# Designing a minibinder against a DUF2442 domain-containing protein

The target is a DUF2442 domain-containing protein from unclassified Bacteroidota.

Target sequence: MAILHVTEVEVASAENYELNVRFDDGTRRRVRLGALLEGCFAPLRDPERFAEVYVAAPGVPTWPTTVKPEGAPDEEAMELDLAPEALKEAPGEELPQRSVSAA

Starting binder sequence: NNIEVSEYDFTVEGVKVLLIIETDYEEKTAKVILLIKLPNGRKVIRLVGTSEDYYNMSDEEIIERVIELVKEYYVQ

Backbone model:
């Protein structure tokens, strides 16, 4: 199994649940995550929550404080993250590299 | 409804893990989710993936893979 990390994440469209991600192998993908936002991930269907994504160490896209048991204090909240491999396999397309030395 | 749920809990080097495997016999896929409690109190739900590959793995094989993943991403 290849060990992948995400080095950058950008919200391409919160309304359509799209992210631009850069992996540590240098590739970039625009990923469409709508089909994954079910069950415990369903709160991320709120575009404002979806837009809160950040890269947590050691390189995993993470959403802060998106799931909390009803009536519980904030310290019981759980963060959500997605495996970088799931982002590699998600619907989407590879994006052009920012710099291309061989062209 | 053809979805079966299996749960396994274990600890990997201080990281508490609840592994949830949701097997969809109609789609022939398995969804693998981790509920993780780190030693510092941080709690994370990870979607590992949904695939035919996980459907075709034994629970033991999935557990071994998850232990490896937890060591790589959450053990400091």
């Amino acid at each position: 199994m290849a060990i992948l990390h995400v080095t950058e994440v950008e919200v391409a469209s919160a309304e359509n649940y799209e992210l631009n991600v850069r992996f540590d192998d240098g590739t970039r993908r625009r990923v469409r995550l709508g089909a994954l936002l079910e069950g415990c991930f369903a709160p991320l269907r709120d575009p404002e929550r979806f837009a809160e994504v950040y890269v947590a160490a050691p390189g995993v896209p993470t959403w802060p404080t998106t799931v909390k048991p009803e009536g519980a204090p904030d310290e019981e909240a759980m963060e959500l993250d997605l495996a970088p491999e799931a982002l590699k396999e998600a619907p989407g397309e590879e994006l052009p590299q920012r710099s291309v030395s061989a062209a | 409804n053809n979805i079966e749920v299996s749960e396994y809990d274990f600890t990997v080097e201080g990281v508490k893990v609840l592994l949830i495997i949701e097997t969809d016999y109609e789609e022939k896929t398995a969804k693998v989710i981790l509920l993780i409690k780190l030693p510092n109190g941080r709690k994370v739900i990870r979607l590992v993936g949904t695939s035919e590959d996980y459907y075709n793995m034994s629970d033991e094989e999935i557990i071994e893979r998850v232990i490896e993943l937890v060591k790589e991403y959450y053990v400091q």

Every structure and binding outcome below comes from prediction, and none has been measured.

## 1. Ile45→Arg

With Ile45→Arg, in strand 4, the mutant is expected to be a weaker binder than the starting design, our first reference. Ile45 rests against target Cys40, Phe41, Met78 and Leu80, while its backbone hydrogen-bonds to those of Glu79 and Asp81. The mutant cannot be placed reliably on the target, probably because this nonpolar patch offers little to offset the cost of burying a charge.

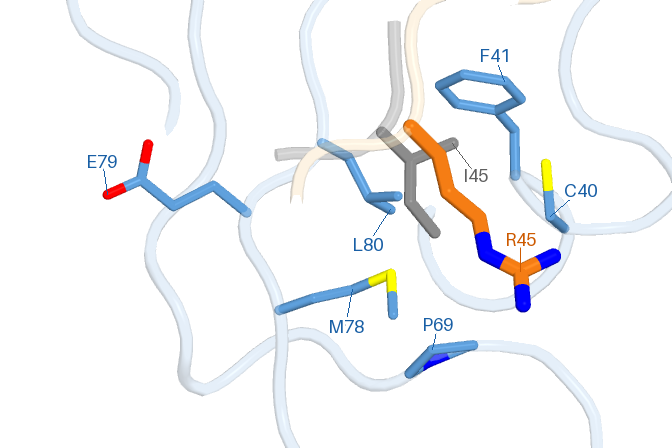
Ile45→Arg, with the old side chain in gray, the new one in orange, and target residues including Cys40, Phe41, Met78 and Leu80 in blue. The close-ups each come from a single predicted structure, whose polar contacts are dashed; some don't hold up in repeat predictions, and the text doesn't count them.

## 2. Glu22→Lys/Thr50→Leu

Glu22→Lys/Thr50→Leu, in strands 2 and 4, is expected to give a stronger binder and becomes the reference. Position 22 has no lasting contact with the target before or after. Thr50 has none either, but the larger, nonpolar leucine reaches target Leu36. Nearby, binder Ser51 now meets target Glu89, and binder Tyr54 packs against and hydrogen-bonds to target Glu85. The new contacts cluster around position 50, but neither edit is tested alone, so the credit cannot be assigned.

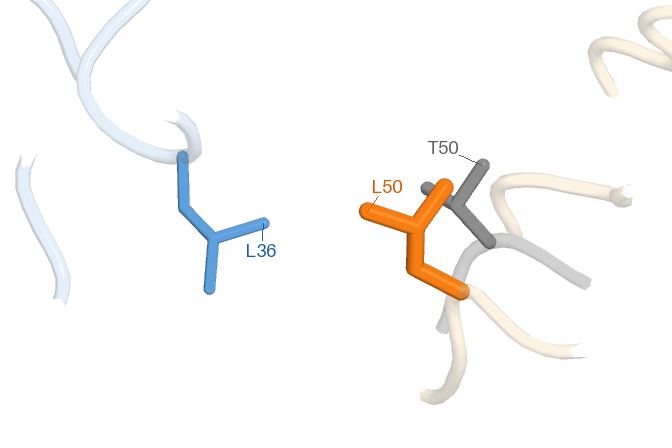
Thr50→Leu beside target Leu36.

## 3. Leu47→Ile/Arg65→Lys

Combining Leu47→Ile in strand 4 with Arg65→Lys in helix 2 is expected to make a far weaker binder. Leu47 nestles among target Leu36, Phe41 and Leu82, and pairs its backbone with Asp81 and Ala83. Binder Arg65 lies against target Met1, hydrogen-bonds to the backbone of Met1 and Ala2, and forms a salt bridge with Glu85. No dependable binding arrangement emerges for the mutant. Both edits look conservative, yet isoleucine branches closer to the backbone and lysine lacks arginine's broad hydrogen-bonding head. Either could be responsible.

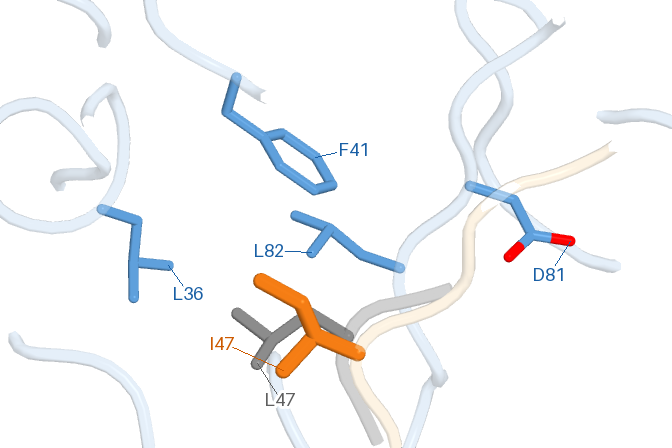
Leu47→Ile among target Leu36, Phe41, Asp81 and Leu82.

## 4. Arg65→Leu

Arg65→Leu on its own yields what is expected to be a weaker binder. Leucine's side chain can neither hydrogen-bond to the target's N-terminal backbone nor pair with its Glu85, and it finds no stable contact instead. Binder Ser51 and Tyr54 also let go of target Glu89 and Glu85, suggesting that arginine helps hold this end of the interface together.

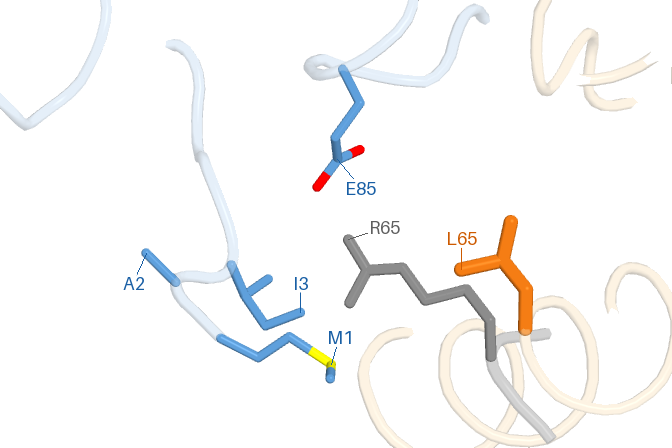
Arg65→Leu near target Met1, Ala2, Ile3 and Glu85.

## 5. Ile36→Ala/Tyr73→Ile

The Ile36→Ala/Tyr73→Ile mutant is expected to be a weaker binder. Ile36, in strand 3, only grazes target Met78. Tyr73, in helix 2, lies across target Ile3, His5, Pro58, Val60 and Pro84, and hydrogen-bonds to the Leu4 backbone. The mutant's position on the target is uncertain. Losing tyrosine's ring and hydroxyl is a plausible cause, although trimming Ile36 could also unsettle the binder's own fold.

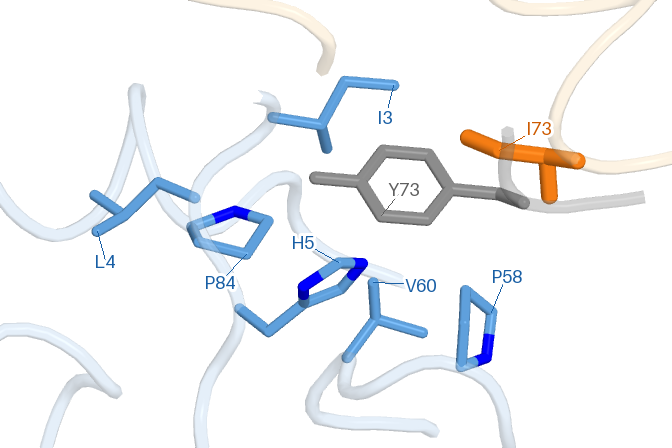
Tyr73→Ile with target Ile3, Leu4, His5, Pro58, Val60 and Pro84.

## 6. Arg65→Val

For Arg65→Val, in helix 2, the expectation is a weaker binder. Valine keeps none of arginine's links to target Met1, Ala2 and Glu85. Binder Tyr54 again releases Glu85, and binder Leu35 leaves target Met78. Since leucine and valine both fall short, the site seems to call for reach and polar chemistry.

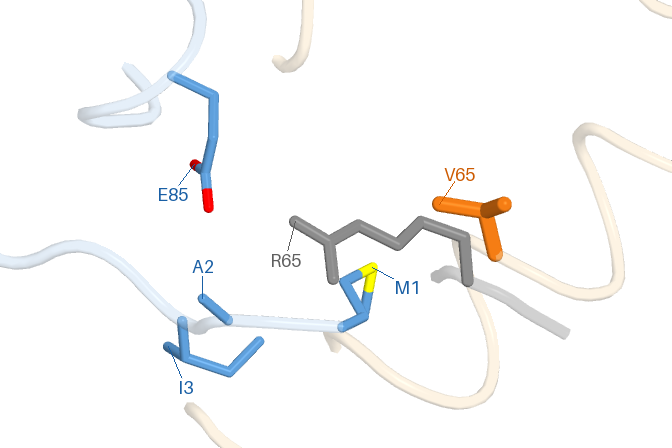
Arg65→Val near target Met1, Ala2, Ile3 and Glu85.

## 7. Glu72→Arg

Glu72→Arg reverses a charge in helix 2 and is expected to produce a weaker binder. Glutamate touches target Ile3 and His5 and hydrogen-bonds to the histidine, whereas arginine retains only Ile3. The contacts made by binder Ser51 and Tyr54 disappear too. A likely reason is that target His5 favors a hydrogen-bond acceptor here, a role arginine's side chain cannot fill.

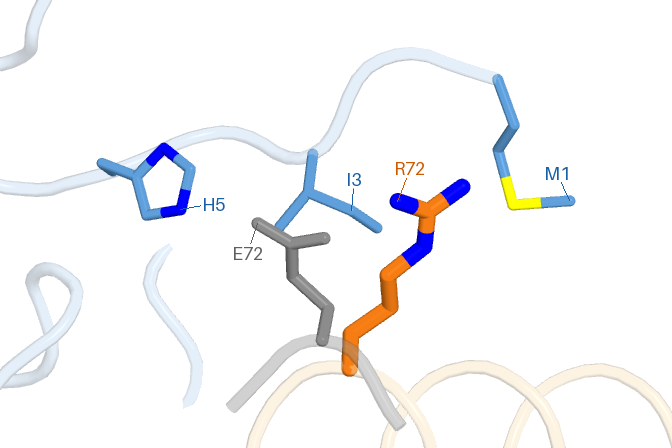
Glu72→Arg alongside target Met1, Ile3 and His5.

## 8. Arg46→Met

With Arg46→Met, in strand 4, the mutant is expected to be a far stronger binder, and it becomes the reference. Arginine lies against target Val60, Asp81 and Ala83 and forms a salt bridge with Asp81. Methionine gives up that bridge and Val60, settling along Asp81, Leu82 and Ala83. Binder Ser51 and Glu68 also lose touch with target Glu89 and Ile3, respectively.

These contacts do not by themselves explain so large a gain. Perhaps stripping water from arginine costs more than its salt bridge repays, while methionine fills the space without that penalty.

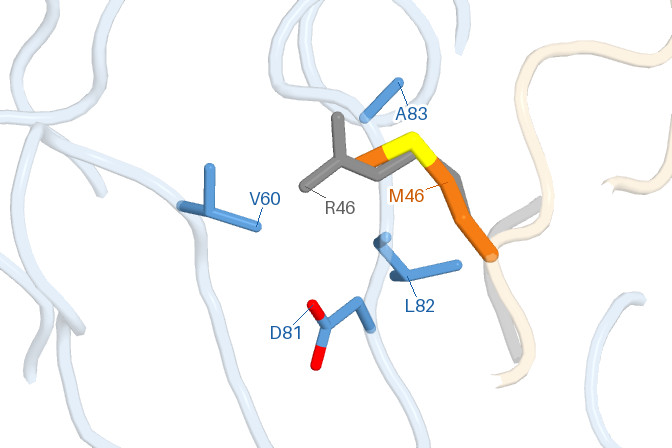
Arg46→Met with target Val60, Asp81, Leu82 and Ala83.

## 9. Val44→Pro

Val44→Pro, also in strand 4, is expected to leave a weaker binder. Valine leans on target Asp81. With proline the binder shifts, and position 44 instead meets target Glu76 and Met78 and makes a backbone hydrogen bond with Glu79. Its neighbors find new partners, but the salt bridges from binder Lys31 to target Glu38 and binder Lys43 to target Glu76 break. Proline restricts the backbone and has no amide hydrogen, so it probably disturbs the strand pairing.

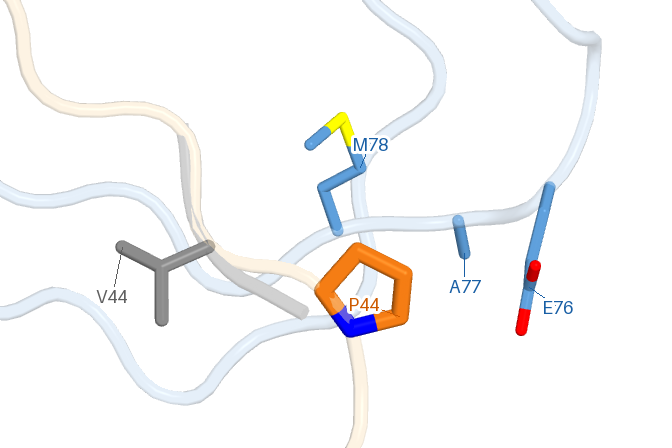
Val44→Pro near target Glu76, Ala77 and Met78, with the old binder laid onto the new pose.

## 10. Asn40→Asp

The loop edit Asn40→Asp is expected to give a binder of about the same strength. Neither side chain steadily engages the target, which may be why the added charge matters little. Binder Lys43 loses its hydrogen bond to the target Glu75 backbone at no evident cost. The reference keeps Asn40.

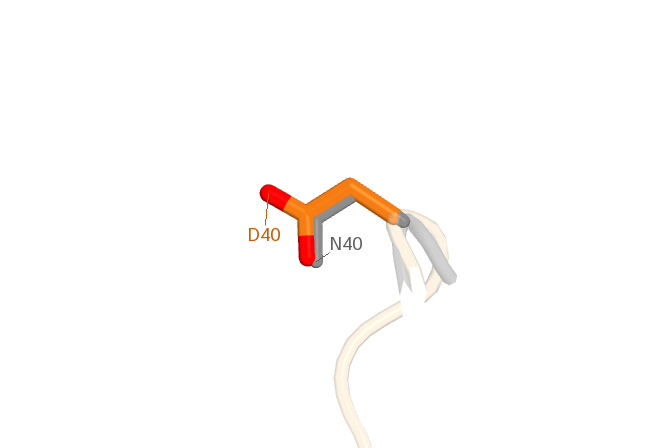
Asn40→Asp, with no target residue close enough to draw.

## 11. Tyr74→Arg

Tyr74→Arg, in helix 2, makes a mutant expected to be a weaker binder. Tyrosine's hydrogen bond to target Asp81 gives way to salt bridges with Glu79 and Asp81, and binder Ser51 regains target Glu89. However, binder Leu35, Lys43 and Met46 lose their respective contacts with target Met78, Glu75 and Leu82. The new charge pairs apparently do not compensate for the poorer fit around them.

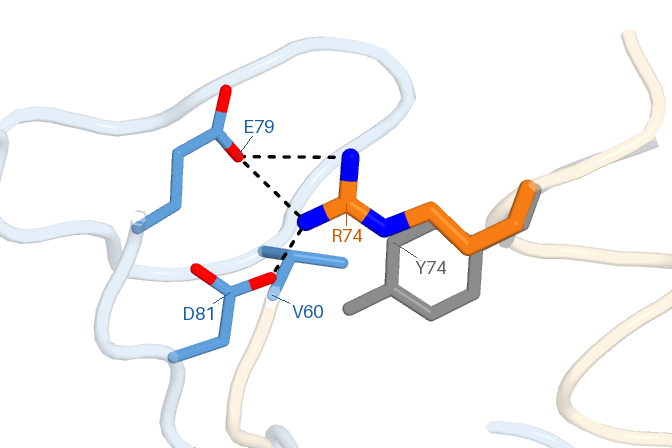
Tyr74→Arg near target Val60, Glu79 and Asp81.

## 12. Leu50→Ile

Leu50→Ile, in strand 4, is expected to make a stronger binder and is carried into the reference. By this stage Leu50 no longer touches the target consistently, and neither does isoleucine. The gains lie elsewhere: binder Lys43, Val48 and Tyr54 now pack against target Glu76, Glu85 and Met1, respectively. The effect therefore looks indirect. Side chains branched at the β-carbon favor strand geometry, and isoleucine may combine that trait of the original threonine with the nonpolar bulk of leucine.

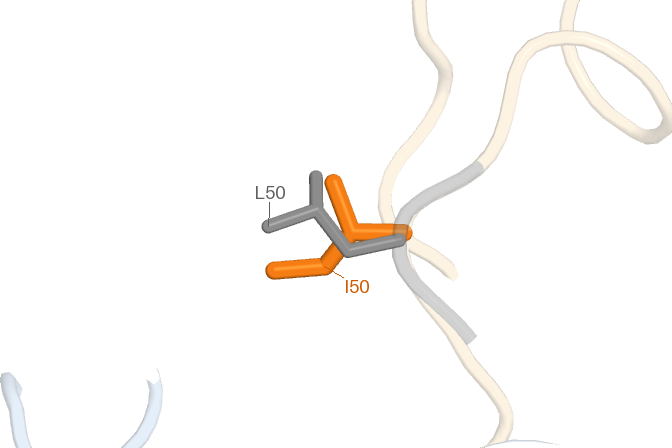
Leu50→Ile, with no target residue near enough to show.

## 13. Leu47→Glu

After Leu47→Glu, a weaker binder is expected. Glutamate preserves the backbone pairing and still touches target Phe41 and Leu82, but loses Leu36. Binder Lys31 also parts from target Glu38, and binder Tyr54 from target Met1. A carboxylate presumably sits poorly in this hydrophobic pocket, even with the strands still joined.

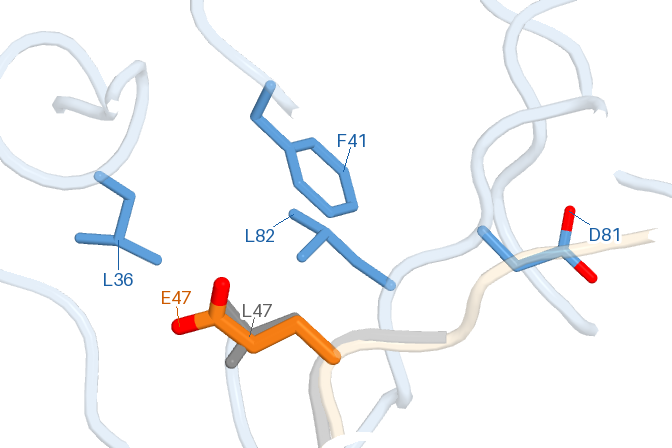
Leu47→Glu among target Leu36, Phe41, Asp81 and Leu82.

## 14. Met57→Trp

The Met57→Trp mutant is expected to bind about as well as the reference. From a binder loop, methionine rests on target Met1, which tryptophan merely brushes. This position appears tolerant, but the large ring adds no useful contact, and Met57 stays.

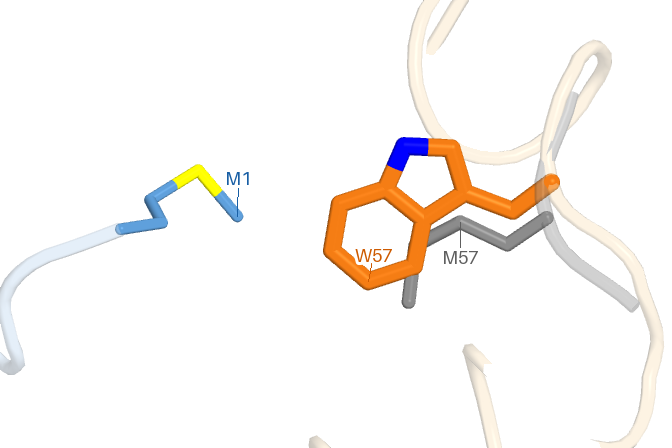
Met57→Trp beside target Met1.

## 15. Lys31→Arg/Leu69→Ala

Lys31→Arg/Leu69→Ala, in strand 3 and helix 2, is expected to be a weaker binder. Arginine keeps the salt bridge to target Glu38 and adds packing there, while alanine scarcely reaches target Ile3, where leucine sits. Binder Val48 loses target Glu85, binder Tyr54 loses target Met1, and binder Arg65 no longer hydrogen-bonds to the Met1 backbone. A gap beside the target's N-terminus could explain the decline, though the edits are not separated.

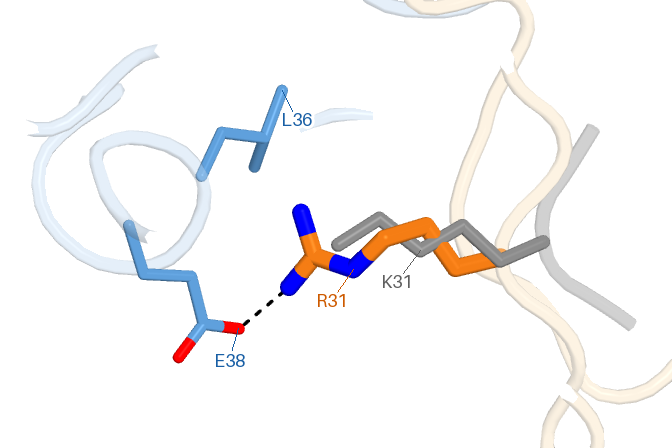
Lys31→Arg near target Leu36 and Glu38.

## 16. Lys43→Arg/Tyr54→Phe

From Lys43→Arg/Tyr54→Phe, in strand 4 and helix 1, we expect a weaker binder. Arginine retains lysine's packing on target Glu76 and Met78 and its backbone pairing with Glu79, but loses the Glu76 salt bridge and the hydrogen bond to the Glu75 backbone. Phenylalanine, lacking the hydroxyl, keeps none of tyrosine's hold on target Met1 and Glu85. Binder Val48 also leaves Glu85, and binder Arg65 drops its hydrogen bonds to the target's N-terminal backbone. Both edited sites lose polar contacts, so both may contribute.

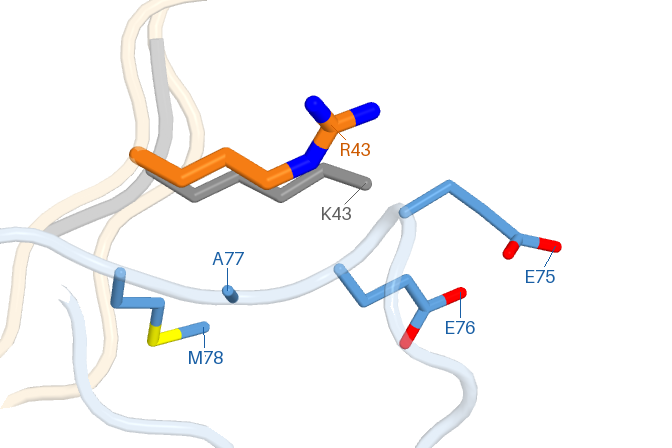
Lys43→Arg along target Glu75, Glu76, Ala77 and Met78.

## 17. Leu47→Asn/Gly49→Leu

The strand 4 pair Leu47→Asn/Gly49→Leu is expected to give a much weaker binder. Asparagine maintains the backbone pairing and touches target Phe41, but loses Leu36 and Leu82. Glycine only skims target Ala86, whereas the new leucine presses against Glu85, Ala86 and Glu89. That added bulk may crowd the target's helix, or may simply fail to make up for a polar residue in the hydrophobic pocket.

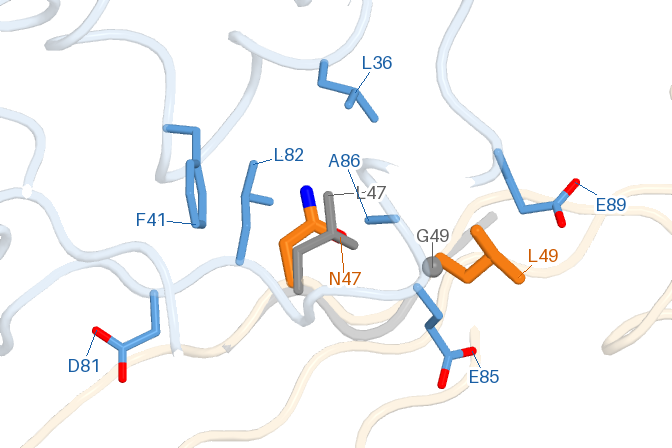
Leu47→Asn/Gly49→Leu with target residues including Leu36, Phe41, Leu82, Glu85, Ala86 and Glu89.

## 18. Leu35→Ile

With Leu35→Ile, in strand 3, expected binding strength is essentially unchanged. Both isomers lie against target Met78, suggesting that this contact tolerates either branching pattern. The reference retains leucine.

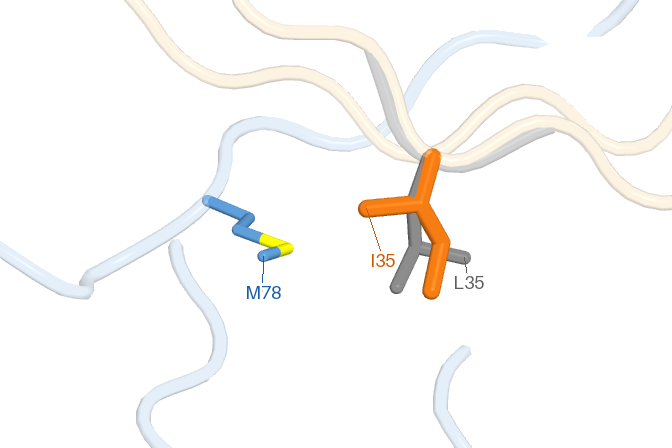
Leu35→Ile beside target Met78.

## 19. Met46→Tyr

Met46→Tyr, in strand 4, is expected to produce a far weaker binder. Methionine in the current reference touches target Asp81 and Ala83, and tyrosine adds Val60 and Leu82. Yet binder Lys43, Val48 and Tyr54 lose their packing against target Glu76, Glu85 and Met1, respectively. The rigid ring may act as a wedge, touching more locally while loosening the fit on either side.

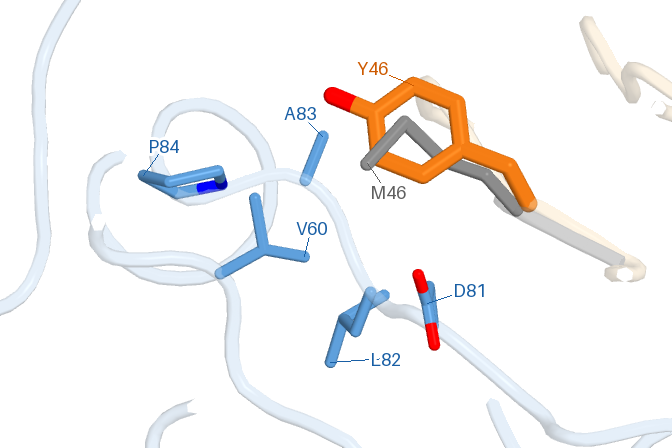
Met46→Tyr with target Val60, Asp81, Leu82, Ala83 and Pro84.

## What this target wants from a binder

The best design is mutant 12, which carries Glu22→Lys/Arg46→Met/Thr50→Ile relative to the start. It is expected to be a far stronger binder than the starting design, and its interface is predicted with confidence.

Final binder sequence: NNIEVSEYDFTVEGVKVLLIIKTDYEEKTAKVILLIKLPNGRKVIMLVGISEDYYNMSDEEIIERVIELVKEYYVQ

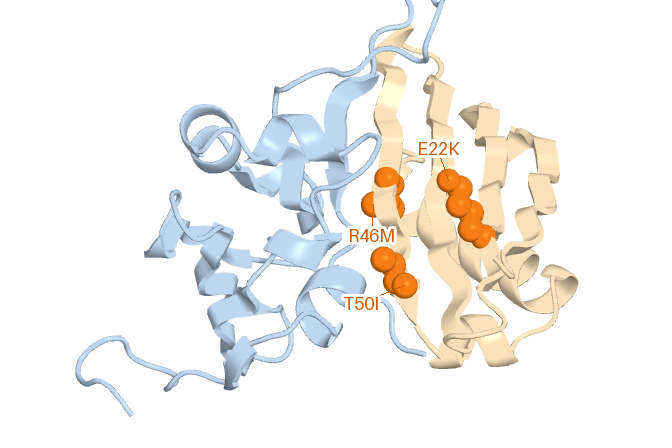
The whole final complex, with the target in pale blue, the binder in pale orange and the side chains that differ from the start as orange spheres.

The predictions favor a binder whose strand 4 pairs, through the backbone of residues 43, 45 and 47, with target Glu79, Asp81 and Ala83. Hydrophobic Ile45 and Leu47 cover the target patch formed by Leu36, Cys40, Phe41, Met78, Leu80 and Leu82. Between them, flexible, uncharged Met46 does far better than arginine or tyrosine. Isoleucine is preferred to leucine at binder position 50, apparently for indirect reasons.

Around this strand, the favored design keeps specific polar partners: binder Lys43 for target Glu76, Tyr54 and Arg65 for target Met1 and Glu85, Glu72 for target His5, and Tyr74 for target Asp81. Binder Leu69 and Tyr73 supply bulk against target Ile3. The evidence for positions 43, 54, 69 and 73 comes only from paired edits and is less certain. Binder positions 35, 40 and 57 tolerate the edits tried.

The predictions argue against charge at binder positions 45 and 47, proline at 44, a bulky ring at 46, short nonpolar side chains at 65, and arginine at 72 or 74. They give little reason to pursue an extra salt bridge or a larger side chain when it disturbs the surrounding fit.